Nanobody design against a Mycoplasma integrase-like domain

A tyrosine on one of the target's helices sits among side chains from the starting nanobody's CDR1 and CDR3 loops. The target is an integrase SAM-like N-terminal domain-containing protein from an unclassified Mycoplasma. All structures and binding effects here are model predictions, and experiments might show otherwise.

Target sequence: MLYSKYLDYWMREYFEINYKYSTAKRYKESFGNIKRELGNYKLSAITSFCLNQALLRLYQTSTTKEALRNYQKVIKSSLRDATYYFGFIKYNPAADLQIPRALLFELKKTM

Starting nanobody: QVQLQESGGGLVQAGGSLRLSCAASGTTLSNYHSGWYRQAPGKERELVASISIRGYTYYADSVKGRFTISRDNAKNTVYLQMNSLKPEDTAVYYCAVVSRPLGPIVEYKRYWGQGTQVTVSS

Predicted complex (target, then binder):
Amino acid sequence: MLYSKYLDYWMREYFEINYKYSTAKRYKESFGNIKRELGNYKLSAITSFCLNQALLRLYQTSTTKEALRNYQKVIKSSLRDATYYFGFIKYNPAADLQIPRALLFELKKTM
Amino acid sequence: QVQLQESGGGLVQAGGSLRLSCAASGTTLSNYHSGWYRQAPGKERELVASISIRGYTYYADSVKGRFTISRDNAKNTVYLQMNSLKPEDTAVYYCAVVSRPLGPIVEYKRYWGQGTQVTVSS
């Protein structure tokens, strides 16, 4: 299953049932950029290295700390659920995914 | 307390069919993501099929077109119809359900049945 297809499944089945409308809407707005950077990976092929590289590329298009934090939250939450809720993958590649502190300091200038 | 009881396993000839049942008590299955897993001797447990709260199904590639998962909410039961069985399908089959309760901390509540043996002879 491609990650792009999984994100659509995840939003439909999990977020629409379990999350507030405003949270689901905010996460869905992040999907276009996340799908561009990660959407063509199969779930089983995603590694922590791939995720860190994708966050760096997403940083290049982000104008606020909140936008980058939203990308990281969507990636972490979706892959956690793929592992522990849906069982599509055995290990969570996003377990330790963090935005490097240096990038957060640079983004503070736009706040 | 959530309990799952599988039934319908047994010995069957290759090419035959079996229907597994997973009856739930202590909860309502319509609120859970439900799945069938299997474990062959010396192998890891693997997801075979699942059905979402909204009724969307997933199948492992090894069983697509041969197995069908379904849920009967009135009977509080999840089924696995297994057709065109092969010796490679020999395993203990487990029913599982999972929920993610709303709250400030992300937690998963997963419950397992005891398993039912399926043996496919050539």

Numbering is sequential along each chain and follows no antibody scheme. Every swap is made in the incumbent, the best nanobody so far.

The first mutant, R54->N in CDR2, is predicted to bind about as well as the start, which remains the incumbent. Arginine forms a salt bridge with target E16, hydrogen-bonds to the target's R12 backbone and rests against its E13 and I17. Asparagine merely touches E16, but a new salt bridge between binder R100 and target D81 may compensate.

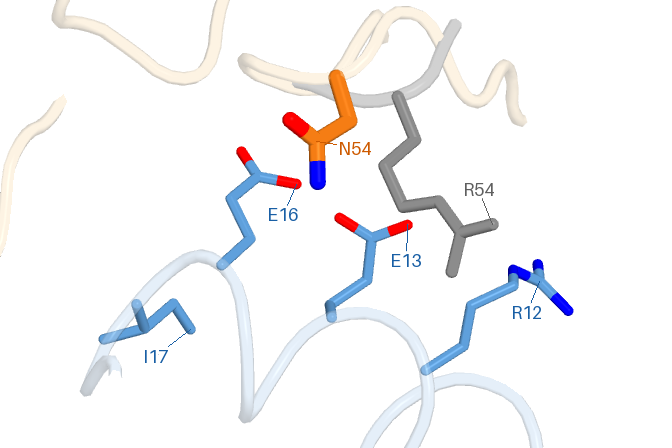
R54->N with the old side chain gray, the new one orange, and target R12, E13, E16 and I17 blue. Each close-up shows one of several predicted models, with close polar atoms joined by dashes; the description keeps to bonds found in a majority of the models.

Combining S52->K with R100->Y is strongly disfavored by the calculation. In the incumbent, S52 hydrogen-bonds to target E13, and R100 in CDR3 to target Y14 and Y19. The mutant cannot be placed reliably on the target, and neither swap can be blamed alone.

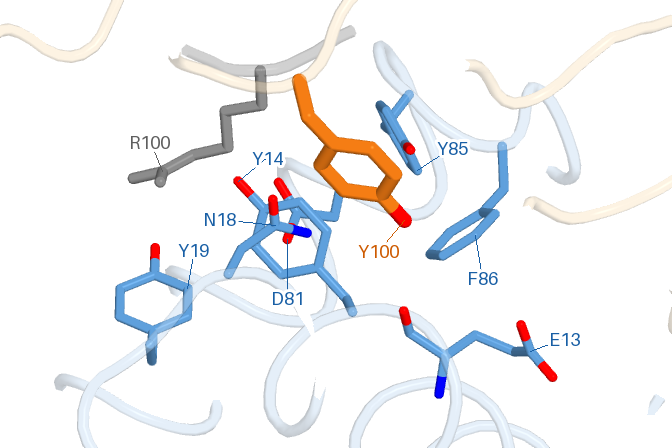
R100->Y laid onto the incumbent's pose, with target Y14, Y19, D81 and Y85.

With V98->L in CDR3, the nanobody is predicted to bind far worse. Valine lies against target Y85, whereas leucine yields no dependable complex. The added carbon and different branching may exceed the room beside that ring.

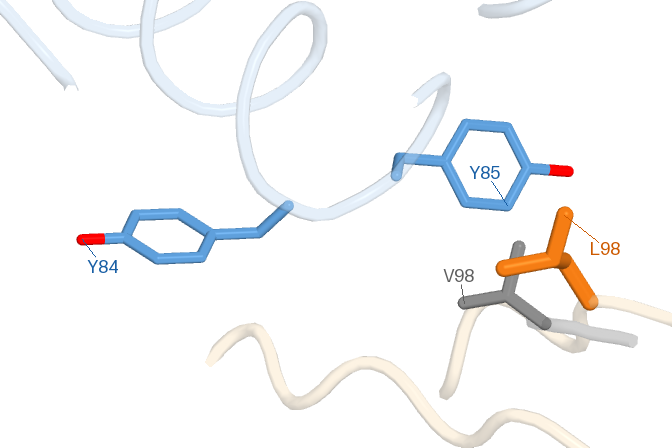
V98->L with target Y84 and Y85.

The pair Y56->S and V98->T is favored by the calculation and carried forward. Where tyrosine leaned on target R12 and E13, serine hydrogen-bonds to both, plausibly a better match for charged neighbors. Threonine, shaped much like valine, keeps the contact with target Y85, and binder R100 gains a salt bridge to target D81. The credit cannot be divided between the swaps.

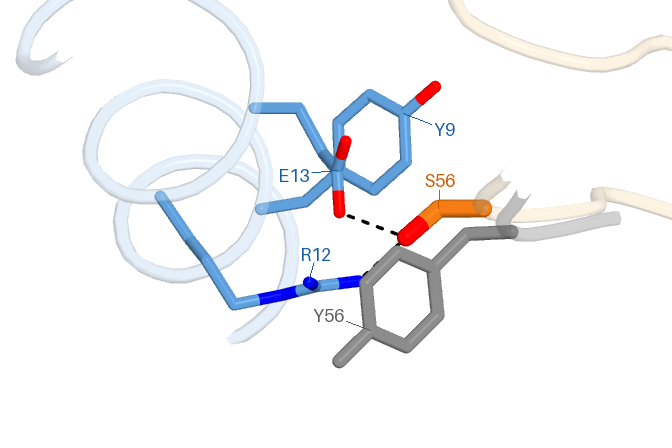
Y56->S with target Y9, R12 and E13.

A mutant carrying Y58->F and S99->Q is predicted to bind worse. The ring at binder position 58 meets target M1 and F88 with or without its hydroxyl, and either residue at 99 only grazes target Y85. These contacts do not explain the decline.

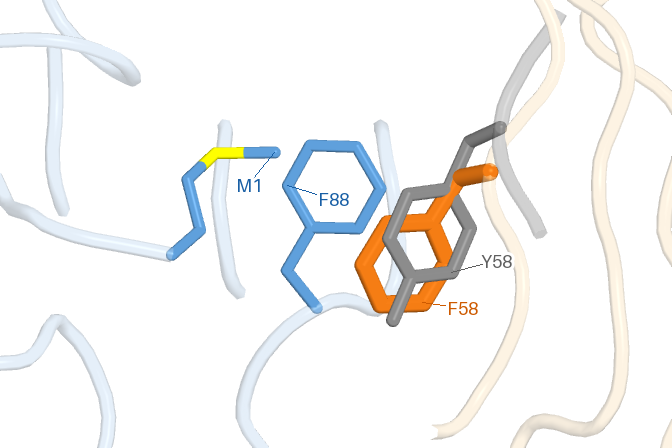
Y58->F with target M1 and F88.

The calculation disfavors R54->M together with Y58->W. Methionine removes a positive charge near target R12 and still reaches target I17, but loses E13. Tryptophan keeps target F88 and loses M1. The lost packing may outweigh any relief from repulsion.

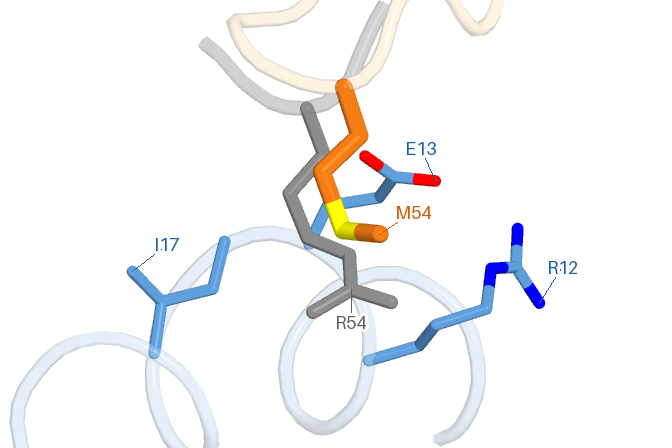
R54->M with target R12, E13 and I17.

T98->R with S99->G is predicted to bind much worse, and no trustworthy pose emerges. A long, charged arginine may not fit where threonine meets target Y85, consistent with the leucine result. Glycine could also loosen CDR3.

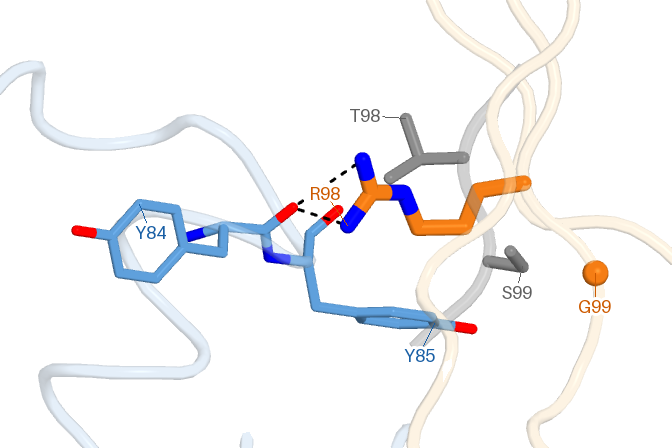
T98->R and S99->G with target Y84 and Y85.

The single swap R54->W is heavily disfavored by the calculation. Arginine lay along target E13 and I17, but the nanobody now docks differently, with tryptophan against target I89 and K90. Since asparagine was tolerated, the bulky ring is a likelier cause than the missing charge.

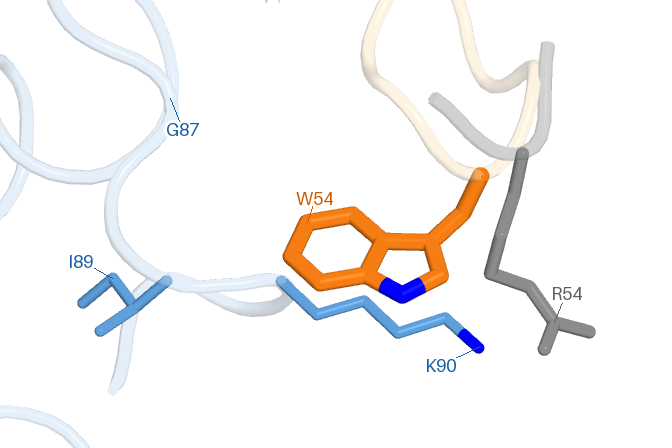
R54->W with target G87, I89 and K90, the incumbent laid onto the new pose.

When Y58->N accompanies T98->R, predicted binding is far worse, and the complex cannot be modelled with confidence. The mutant gives up the ring that met target M1 and F88, and again replaces the compact neighbor of target Y85 with a long side chain. Either change could contribute.

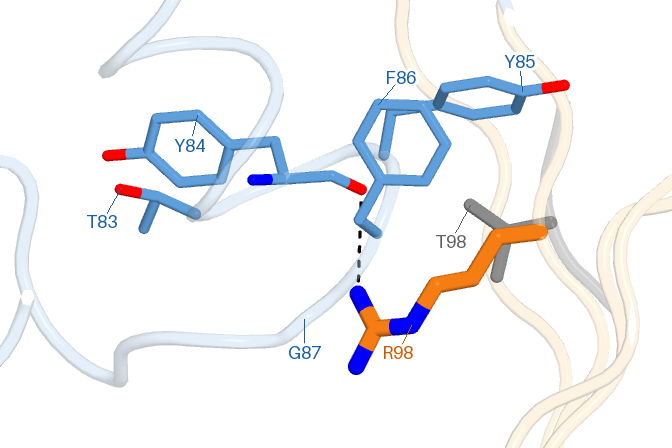
T98->R with target residues T83 through G87.

S52->A is predicted to bind better and joins the incumbent. Serine's hydrogen bond to target E13 gives way to simple packing. Meanwhile, the backbone of binder I53 gains a hydrogen bond to E13, that of binder R54 gains one to target R12, and I53 settles against target I17. Removing the hydroxyl apparently lets the loop's backbone engage the glutamate, so giving up a hydrogen bond can be a good trade.

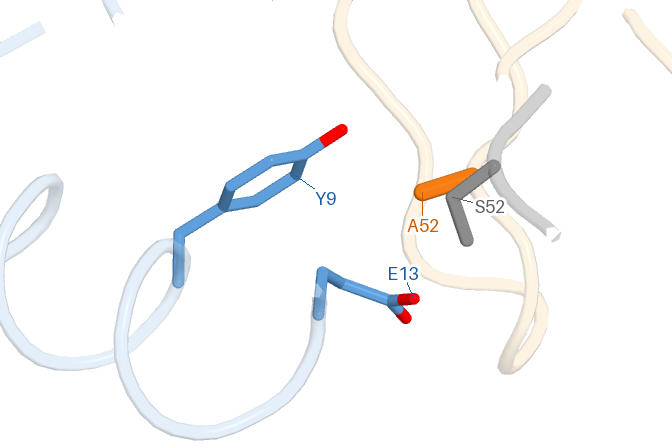
S52->A with target Y9 and E13.

The calculation strongly disfavors H33->V, in CDR1, combined with A52->S. Serine recovers its bond to target E13, while the contacts just gained by binder I53 and R54 vanish. Valine touches target Y85 and F86 as histidine did. The reversal probably accounts for some of the loss, but the contacts leave valine's part unclear.

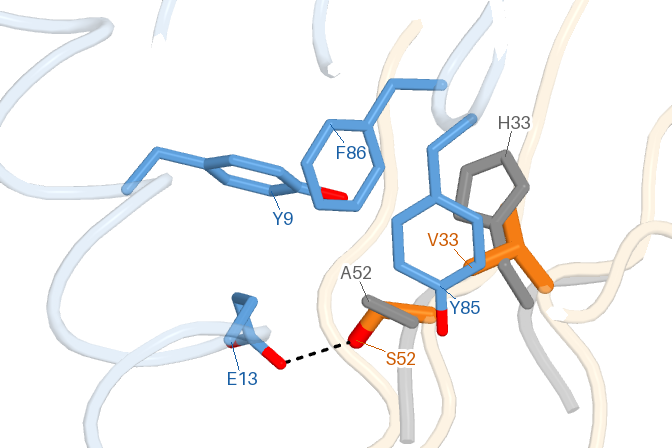
H33->V and A52->S with target Y9, E13, Y85 and F86.

A52->V plus I53->H is predicted to bind far worse. Valine reaches target F86 as well as E13, but histidine keeps neither isoleucine's backbone bond to E13 nor its contact with target I17. Binder R54 also loses its hydrogen bonds to target R12. Added bulk may push the loop off the helix.

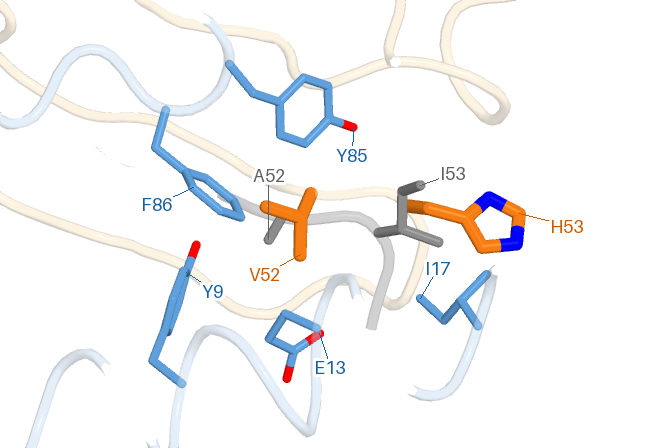
A52->V and I53->H with target E13, I17 and F86.

Pairing A52->L with G55->S is sharply disfavored by the calculation. Leucine also reaches target F86, yet the backbone bonds from binder positions 53 and 55 to target E13 disappear, along with those linking binder R54 to target R12. Crowding at 52 could distort the turn, as could losing glycine, which adopts backbone angles that other residues resist.

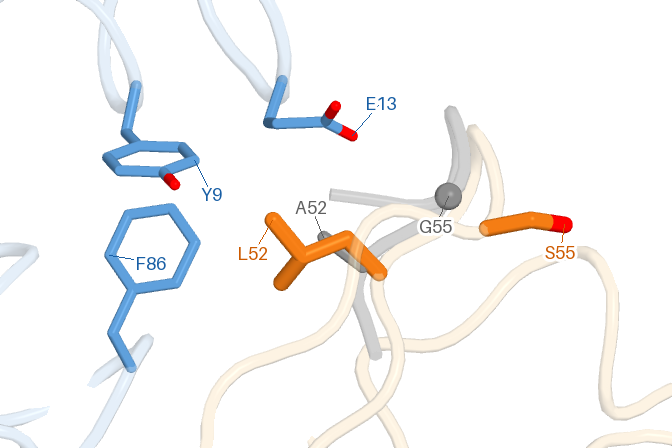
A52->L and G55->S with target Y9, E13 and F86.

With I105->P and V106->P in CDR3, the mutant is predicted to bind better and becomes the incumbent. As before, position 105 makes no lasting contact and 106 rests on target R80. The changes lie elsewhere: binder P101 now meets target Y14 and N18, and the binder's S56 backbone bonds to target Y9. Binder R100 loses its hold on Y14 but also escapes the like charge of R80. Prolines restrict the backbone and may hold the loop in a more suitable shape.

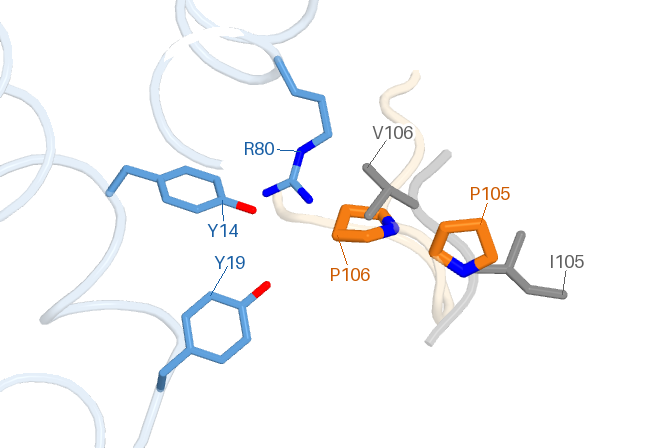
I105->P and V106->P with target Y14, Y19 and R80.

For G55->P with P106->G, predicted binding is much worse. Proline lacks an amide hydrogen to donate, and position 55 loses its backbone bond to target E13. Glycine at 106 lets go of target R80, and binder Y108 parts from target Y14. Stiffening CDR2 and loosening CDR3 may each carry a cost.

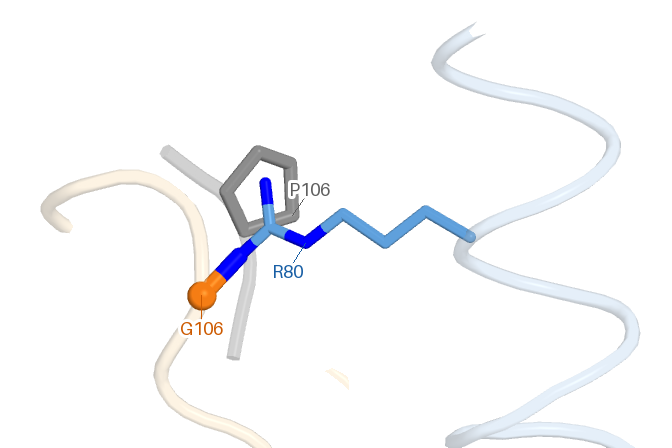
P106->G with target R80, the incumbent laid onto the new pose.

Y108->D alone is strongly disfavored by the calculation. Tyrosine nestles against target Y14, Y84 and Y85 and hydrogen-bonds to Y14 and D81, while aspartate makes no stable contact. It is probably too short to span this aromatic patch, and its charge is ill suited to target D81.

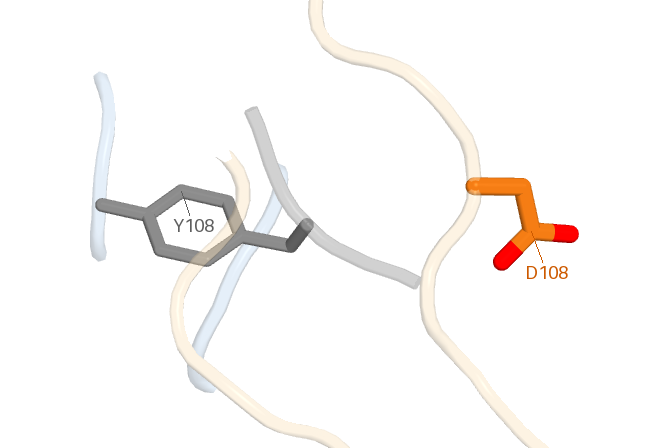
Y108->D with the incumbent laid onto the new pose and no target residue near enough to draw.

The best design overall carries S52->A, Y56->S, V98->T, I105->P and V106->P. It is predicted to bind far better than the start, with a confidently modelled interface.

Final nanobody: QVQLQESGGGLVQAGGSLRLSCAASGTTLSNYHSGWYRQAPGKERELVASIAIRGSTYYADSVKGRFTISRDNAKNTVYLQMNSLKPEDTAVYYCAVTSRPLGPPPEYKRYWGQGTQVTVSS

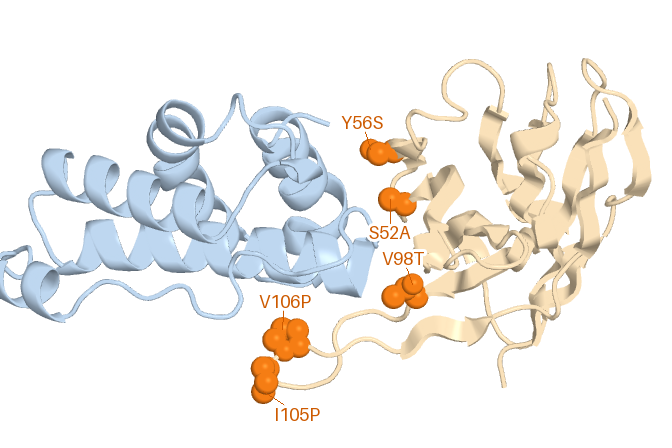
The final complex, with the target pale blue, the binder pale orange and side chains that differ from the start as orange spheres.

The predictions favor a binder whose CDR2 backbone, from 53 to 56, hydrogen-bonds around target E13 and its neighbors. That arrangement goes with alanine at 52, glycine at 55 and a small polar serine at 56, though only alanine's benefit was isolated. Arginine at 54 reaches target E16, although asparagine did as well in the starting design, and tyrosine at 58 covers target M1 and F88. In the framework, E44 pairs with target K90 and L47 touches target F88, but neither was varied.

Around target Y85, the predictions favor tyrosine at binder position 108 and a compact, beta-branched residue at 98, alongside binder H33 and R110 and the proline pair at 105 and 106. They argue against longer side chains at 98, anything larger than alanine at 52, tryptophan at 54 and aspartate in place of the ring at 108.